A helical minibinder against holo-[acyl-carrier-protein] synthase

The chemical problem at this site was a mixed one: aromatic and aliphatic side chains lay among charged groups, so a binder had to cover greasy surface without stranding a charge. The target was holo-[acyl-carrier-protein] synthase from Bacillaceae, and the binder was a 66-residue minibinder. All structures and outcomes here were predictions from a structural model, plausible but never verified by experiment.

Target sequence: MIYGIGIDIQDISKFEETLNRSNPHFIQRVFTKREREYAKELDINQTLAGKWAVKEAFLKAIGKGITNLRSLKNIEVDNLPNGKPHINLYSDLRDKLSDLEYKIDVSISHSGNYAVGLVVISRKL

Starting binder: SEKEAIAKEIEELLEEIAKFKDPEFQRLFAKFRSKAREIIRRGSSLKELNEALDATYWLAARISMQ

Predicted starting complex, target first:
């Protein structure tokens, strides 16, 4: 049974402009060390825009608008060895969804100047 | 102190966010701002203050991408 679906599209050039104009600590305030280190080995702007899109898509999938004063680092967009994106949850998000045995599926696509994140949250049976 | 530095940084970001002129956003932002200021006022833990600072950075960046 699908609990929620979220999709988000990001303009990579606008994302890059936001990074360049923001406080240098912005990246550290939104992205975990693992996310940032992974992106450095690739196209950092494209990779972080994709991870941002997934974080936004996750919030949409759980029905959140403006967050309730929580760090987006609690929604970590990690990668399996084959490069497949995967979400790690921390803090009360981990406890809530893990205890309820939800499954979280993630997809990221890049084309031209855009990154798209898709999140599907479903219950196991 | 470190708590005071974080609180000051949150307030500075809130002032920048307040400049975004969309009326629907402004109604939602008022709630966010009220919660952030309550976290500062009530002597919250360093962890709680850092969570609020992270959320405030996210909101500031989000409106820049609109």
């Amino acid at each position: 049974m699908i609990y929620g679906i979220g999709i988000d599209i990001q303009d990579i050039s606008k994302f890059e402009e936001t990074l360049n104009r923001s406080n240098p600590h912005f990246i550290q305030r939104v992205f975990t060390k693992r996310e940032r280190e992974y992106a450095k080995e690739l196209d950092i702007n494209q990779t972080l825009a994709g991870k941002w899109a997934v974080k936004e898509a996750f919030l949409k999938a759980i029905g959140k608008g403006i967050t309730n004063l929580r760090s987006l680092k609690n929604i970590e967009v990690d990668n399996l060895p084959n490069g497949k994106p995967h979400i790690n949850l921390y803090s009360d998000l981990r406890d809530k969804l893990s205890d309820l045995e939800y499954k979280i599926d993630v997809s990221i696509s890049h084309s031209g100047n855009y990154a798209v994140g898709l999140v599907v949250i479903s219950r196991k049976l | 102190s470190e708590k005071e530095a974080i609180a000051k940084e949150i307030e500075e970001l809130l002032e920048e966010i307040a400049k975004f002129k969309d009326p629907e956003f402004q109604r939602l932002f008022a709630k966010f701002r009220s919660k952030a200021r309550e976290i500062i006022r009530r002597g919250s833990s360093l962890k709680e203050l850092n969570e609020a600072l992270d959320a405030t950075y996210w909101l500031a960046a989000r409106i820049s991408m609109q």

At the start, the binder's second helix lay against a target loop bearing Ile66 and Leu69. Its third helix ran from that loop past the target's Arg29, Phe26 and Trp52 to Phe15 and Thr18. Each variant was built on the running best and compared with it. Throughout, substituted residues belong to the binder and their partners to the target.

1. The first variant was Phe20Tyr/Leu28Lys/Arg62Lys/Ser64Gln. Phe20 had no lasting partner, Leu28 touched the target's Ile66, Arg62 lay against Trp52 and paired with Glu56, and Ser64 met Thr18. It was predicted to bind more tightly, and all four substitutions were carried forward. Lys62 kept the salt bridge while trading Trp52 for Ile66, Lys28 still reached Ile66, Gln64 grazed Thr18 and Arg21, and Tyr20 stayed clear. Lysine's hydrocarbon stem can cover a greasy neighbour, but no single change could be credited.

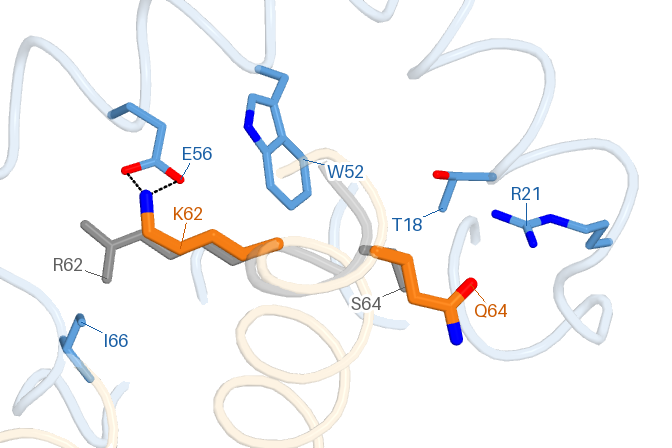
Arg62Lys and Ser64Gln near the target's Thr18, Arg21, Trp52, Glu56 and Ile66, with old side chains gray, new ones orange and target residues blue. In every panel, a dashed line is a polar contact in that particular model; only those that persist from model to model count as bonds in the text.

2. Next came Lys35Glu/Glu51Asp/Leu53Ala/Tyr57Phe. Lys35 had touched the target's Leu69, Glu51 had hydrogen-bonded to Asn74 and the Ser71 backbone, Leu53 had met Arg29, and Tyr57 had covered Asn23, Phe26 and Arg29. This came out far behind in the prediction. Ala53 and Phe57 kept their partners, but Glu35 only brushed Leu69 and Asp51 lost both hydrogen bonds, probably for lack of reach. The binder's Glu9 gained bonds to Asn23 and Arg29, while its Lys31 and Phe32 left Thr67.

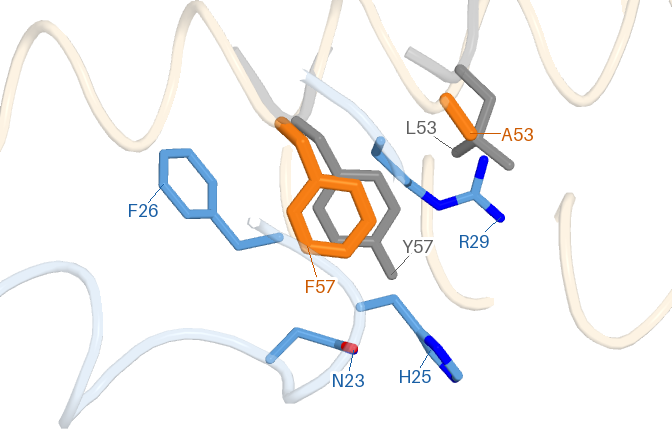
Tyr57Phe and Leu53Ala beside the target's Asn23, His25, Phe26 and Arg29.

3. Lys28Glu/Phe32Leu/Glu51Asp/Asp54Asn altered Lys28 and Phe32, both against the target's Ile66 loop, along with Glu51 and Asp54, which both bonded to Ser71. Asp54 also formed salt bridges with Arg29 and Lys73. The variant was predicted to bind far worse, and could not be placed reliably. Neutral asparagine cannot form those salt bridges, which may have contributed.

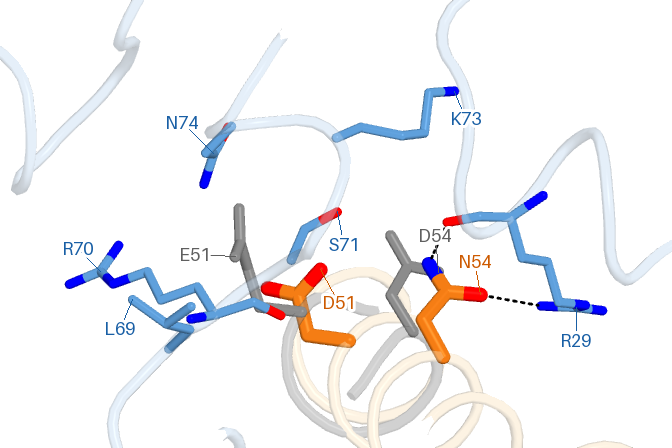
Asp54Asn and Glu51Asp with the target's Arg29, Ser71, Lys73 and Asn74.

4. Phe25Trp/Phe32Tyr/Tyr57Asp/Trp58Phe changed four aromatics. Phe25 and Phe32 touched the target's Ile66, Tyr57 covered Phe26, and Trp58 sat among Trp52, Leu59, Ile66 and Leu72 while hydrogen-bonding to Glu56. Predicted binding was much weaker, with no dependable arrangement. Phenylalanine lacks the indole NH and aspartate offers no ring, so either could have mattered.

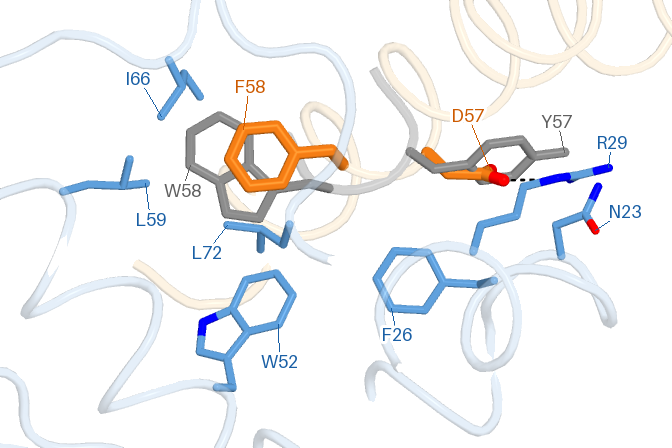
Trp58Phe and Tyr57Asp among the target's Phe26, Arg29, Trp52, Ile66 and Leu72.

5. In Phe25Tyr/Asp54Thr/Ala61Ile/Met65Ala, the old residues had touched the target's Ile66 (Phe25), Arg29 and Lys73 (Asp54), Phe26 and Trp52 (Ala61), and Phe15, Thr18 and Trp52 (Met65). The prediction put it far behind and left its position uncertain. Lost charge, crowding at position 61 and lost cover at 65 were all possible causes.

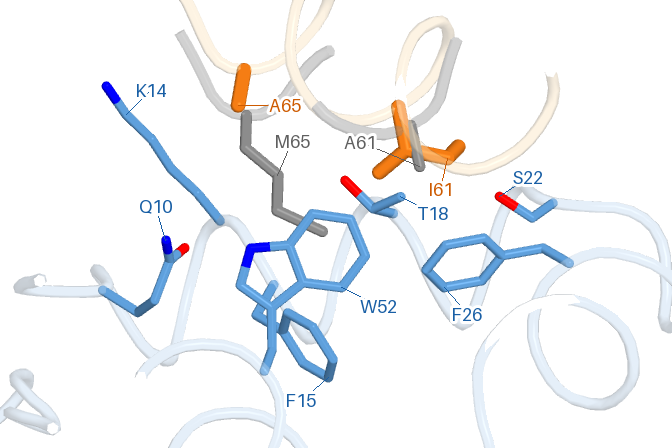
Met65Ala and Ala61Ile, overlaid on the earlier design's pose, near the target's Phe15, Thr18, Phe26 and Trp52.

6. Glu51Gln stood alone, at the residue bonded to the target's Asn74 and Ser71 backbone. It was predicted to bind more weakly. Gln51 kept both hydrogen bonds but fitted less closely against Ser71, and the binder's Trp58 left Leu59. With the length nearly unchanged, the likely loss was negative charge near the target's Arg70 and Lys73.

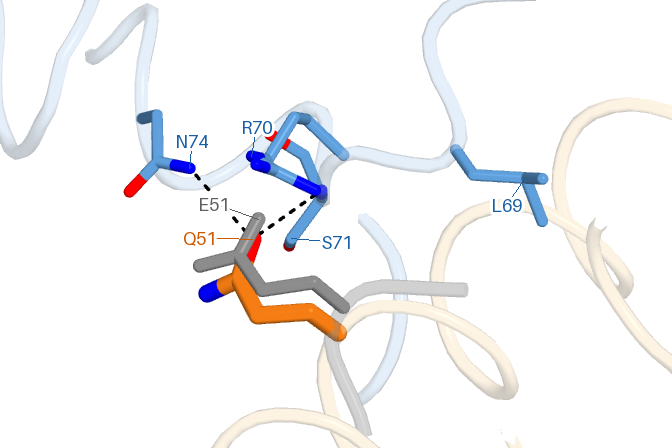
Glu51Gln beside the target's Leu69, Arg70, Ser71 and Asn74.

7. Phe25Met replaced a ring that rested against the target's Ile66. This came out behind in the prediction. Met25 found no lasting partner; the binder's Phe32 left Thr67 and its Glu51 loosened against Ser71, though Trp58 gained Gly65. A flexible chain probably supported the loop less well than a rigid ring.

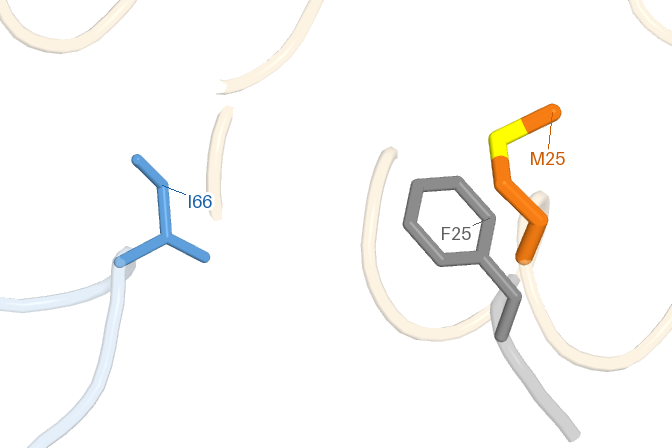
Phe25Met next to the target's Ile66.

8. Glu51Leu/Asp54Pro/Ala55Val/Ala61Lys replaced both acids bonded to the target's Ser71, the alanine against Leu69 and Arg70, and the alanine against Phe26 and Trp52. It was predicted to bind far worse, and no convincing complex emerged. Both carboxylates were gone, and proline may also have distorted the helix.

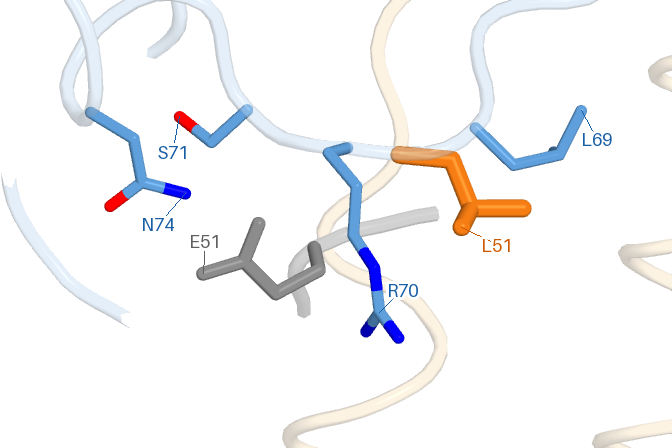
Glu51Leu, overlaid on the earlier design's pose, with the target's Leu69, Arg70, Ser71 and Asn74.

9. Lys35Glu/Ala36Ser/Ala52Pro/Gln64Ile involved lighter contacts: Lys35 touched the target's Leu69, both alanines grazed it, and Gln64 skimmed Thr18 and Arg21. Binding was predicted to be far weaker, with no trustworthy placement. The old contacts explained little; proline within the third helix was one suspect.

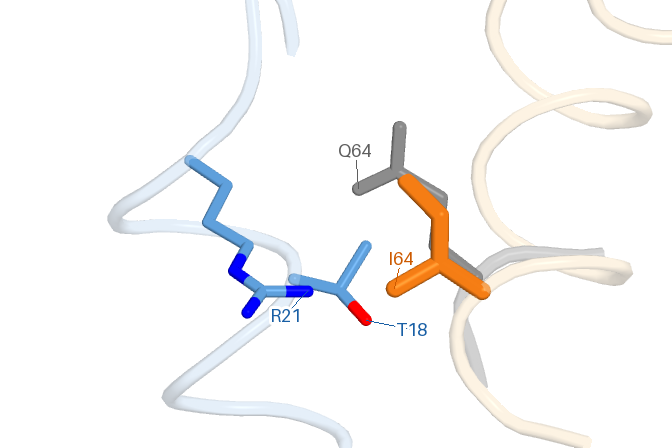
Gln64Ile near the target's Thr18 and Arg21.

10. With Phe32Asp/Ala52Val/Leu53Phe/Ala61Arg, the changes fell on Phe32 and Ala52 near the target's Leu69, Leu53 against Arg29, and Ala61 against Phe26 and Trp52. The variant came out far behind in the prediction, its docking unresolved. Two new charges facing greasy surface were plausibly costly.

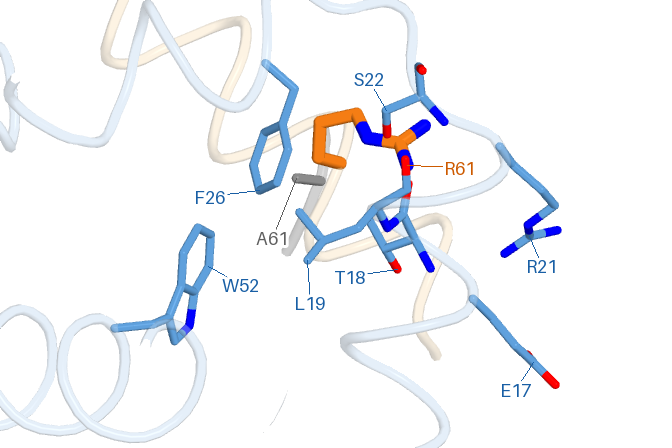
Ala61Arg, overlaid on the earlier design's pose, near the target's Thr18, Ser22, Phe26 and Trp52.

11. Leu53Arg/Asp54Leu/Ala55Val/Met65Ala changed two neighbours of the target's Arg29, the alanine against Leu69, and the methionine over Phe15 and Trp52. Much weaker binding was predicted, and the binder had no reliable position. Removing an acid and adding a base beside Arg29 could have turned attraction into repulsion.

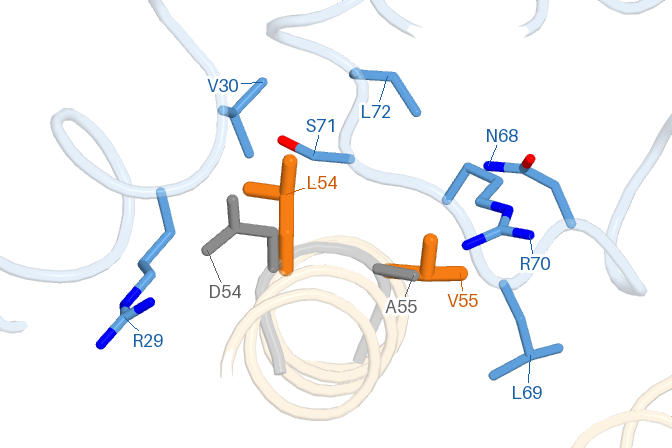
Asp54Leu and Ala55Val, overlaid on the earlier design's pose, with the target's Arg29, Leu69, Arg70 and Ser71.

12. Glu48Asp/Asn50Asp/Glu51Arg/Leu53Lys rearranged charge early in the third helix. Glu48 had no regular partner, Asn50 hydrogen-bonded to the target's Arg29, Glu51 held Ser71 and Asn74, and Leu53 leaned against Arg29. It was predicted to bind much worse, without a credible pose. The two new bases probably suited this positive patch poorly.

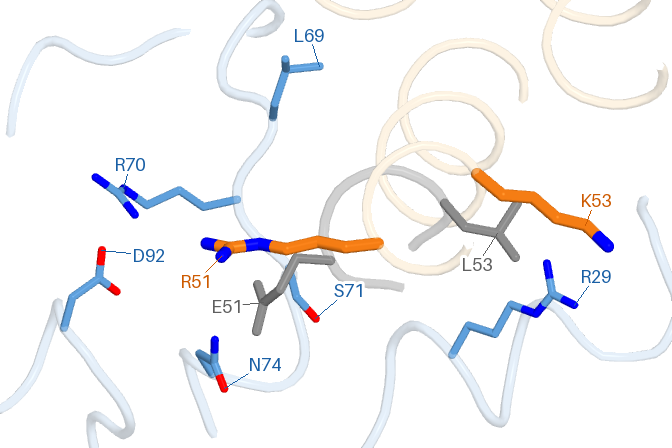
Glu51Arg and Leu53Lys near the target's Arg29, Arg70, Ser71 and Asn74.

13. Ala61Gly removed the methyl group that touched the target's Phe26 and Trp52. The variant was predicted to bind more tightly and became the running best. Gly61 only skimmed those rings and Thr18, so its own contacts did not explain the gain. Perhaps the helix could settle closer, which would fit the poor showing of isoleucine, lysine and arginine here, though each had come with other changes.

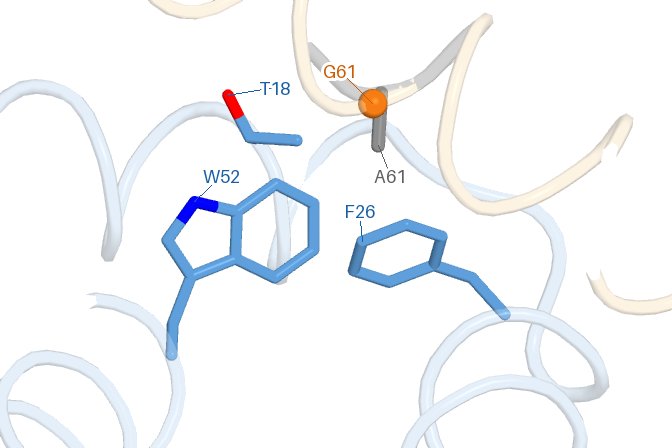
Ala61Gly facing the target's Thr18, Phe26 and Trp52.

14. Then came Ile39Lys/Leu53Phe/Tyr57Arg/Trp58Tyr. Ile39 touched the target's Leu69 and Leu53 met Arg29. Tyr57 now also hydrogen-bonded to Asn23 and reached His25, while Trp58 filled the hollow between Trp52 and Leu72. The prediction placed this far behind, with no settled complex. Arginine beside Arg29 and a smaller ring in the hollow were both plausible liabilities.

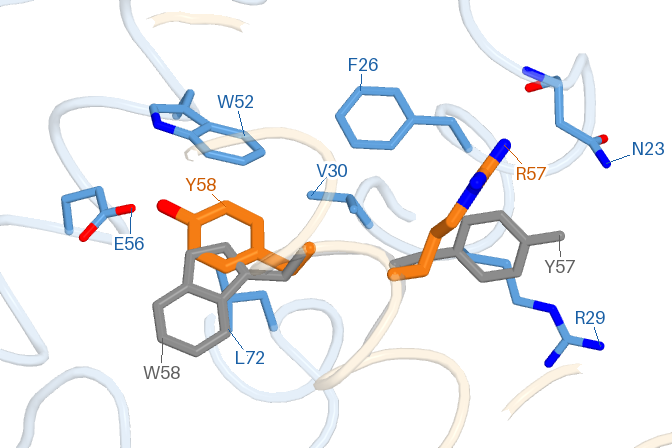
Trp58Tyr and Tyr57Arg, overlaid on the earlier design's pose, with the target's Phe26, Arg29, Trp52, Glu56 and Leu72.

15. Lys31Thr/Ala36Leu/Tyr57Ile/Gln66Leu altered Lys31 against the target's Thr67, Ala36 just reaching Leu69, Tyr57 spanning Asn23, His25, Phe26 and Arg29, and Gln66 brushing Lys14. It was predicted to bind far more weakly. Ile57 kept only Phe26 and Arg29, Thr31 lost its partner, and Leu66 still brushed Lys14. Leu36 gained a firmer hold on Leu69, but the binder's Ile39 lost that contact and its Phe32 left Thr67. The losses presumably outweighed the gain.

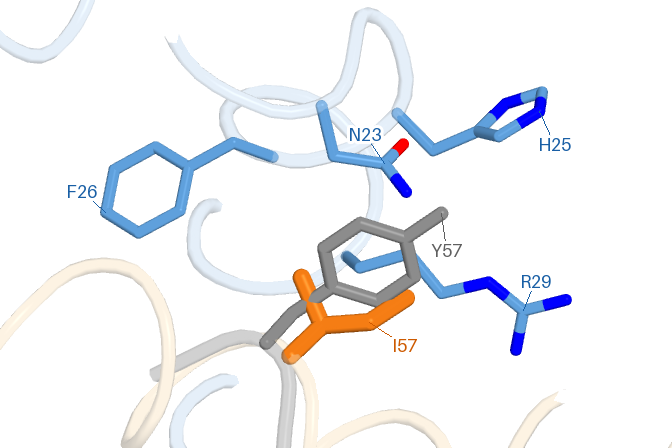
Tyr57Ile beside the target's Asn23, His25, Phe26 and Arg29.

16. Glu51Tyr changed only the acid that lay along the target's Arg70 and bonded to Ser71 and Asn74. Predicted binding was far worse, and the model could not place the binder with confidence. Like glutamine, tyrosine removed the charge, and its bulk probably also disrupted the hydrogen bonds that glutamine had preserved.

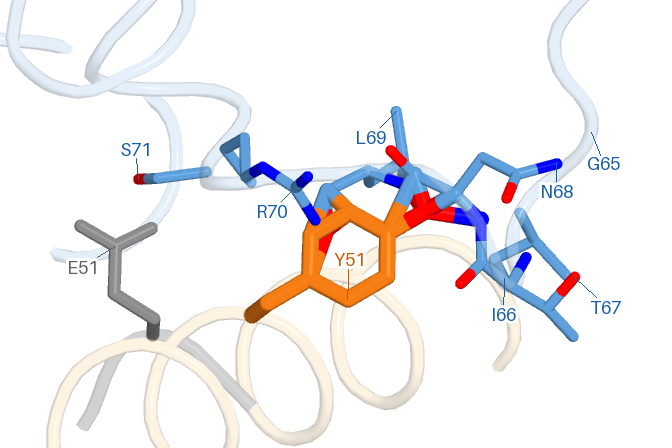
Glu51Tyr by the target's loop from Gly65 to Ser71.

17. Glu15Arg reversed a charge on the first helix, at a residue with no persistent partner. It was predicted to bind about equally well and was not kept. Arg15 also stayed clear of the target, which likely explained the indifference.

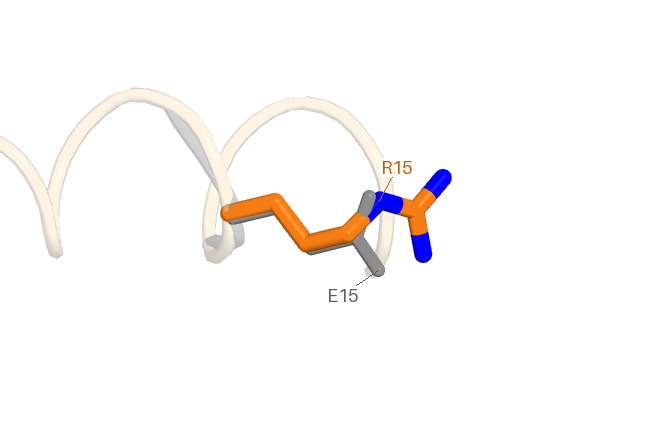
Glu15Arg, with no target residue close enough to be drawn.

18. Ala55Asp put an acid where a methyl group had met the target's Leu69. It came out far behind in the prediction. Asp55 touched Leu69 and Arg70 and hydrogen-bonded to the Ser71 backbone, while the binder's Lys35 gained a bond to the Thr67 backbone and its Trp58 reached Leu69. However, the binder's Phe25 left Ile66, and its Phe32 left Thr67 and Leu69. The new polar bonds apparently did not repay burying a charge and disturbing the aromatic contacts.

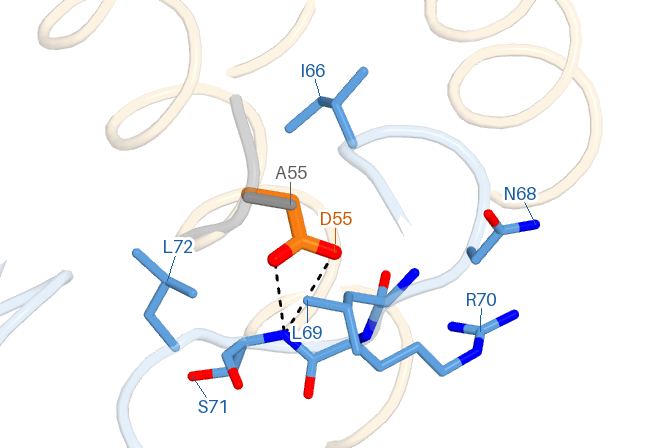
Ala55Asp among the target's Ile66, Leu69, Arg70, Ser71 and Leu72.

The best design overall was variant 13, carrying Phe20Tyr/Leu28Lys/Ala61Gly/Arg62Lys/Ser64Gln. It was predicted to bind far better than the start, with a confidently modelled interface.

Final binder: SEKEAIAKEIEELLEEIAKYKDPEFQRKFAKFRSKAREIIRRGSSLKELNEALDATYWLAGKIQMQ

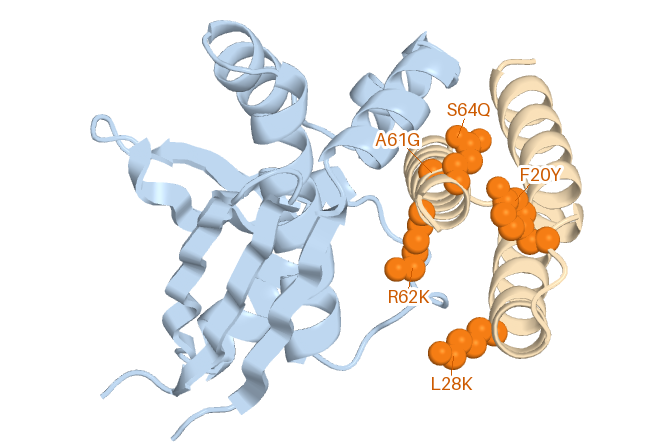
The final complex, with the target pale blue, the binder pale orange and the side chains that differ from the start as orange spheres.

The predictions favored a binder that matched each patch separately. Single substitutions supported glutamate at binder position 51 for the target's Ser71 and Asn74, phenylalanine at 25 against Ile66, alanine rather than an acid at 55 beside Leu69, and glycine at 61 opposite Phe26 and Trp52.

The rest of the interface was varied only in groups, so its preferences were less certain. The binder's Trp58 filled the hydrophobic hollow and, with Lys62, engaged the target's Glu56. Its Asp54 paired with Arg29 and Lys73, Tyr57 spanned Asn23 and Phe26, Met65 covered Phe15 and Trp52, and Phe32 and Ile39 covered Leu69. The predictions argued against stripping acids from the face opposite the target's basic patch or adding bases there, and against smaller aromatic anchors, bulk at position 61, proline in the third helix, and polar bonds bought at the cost of hydrophobic packing.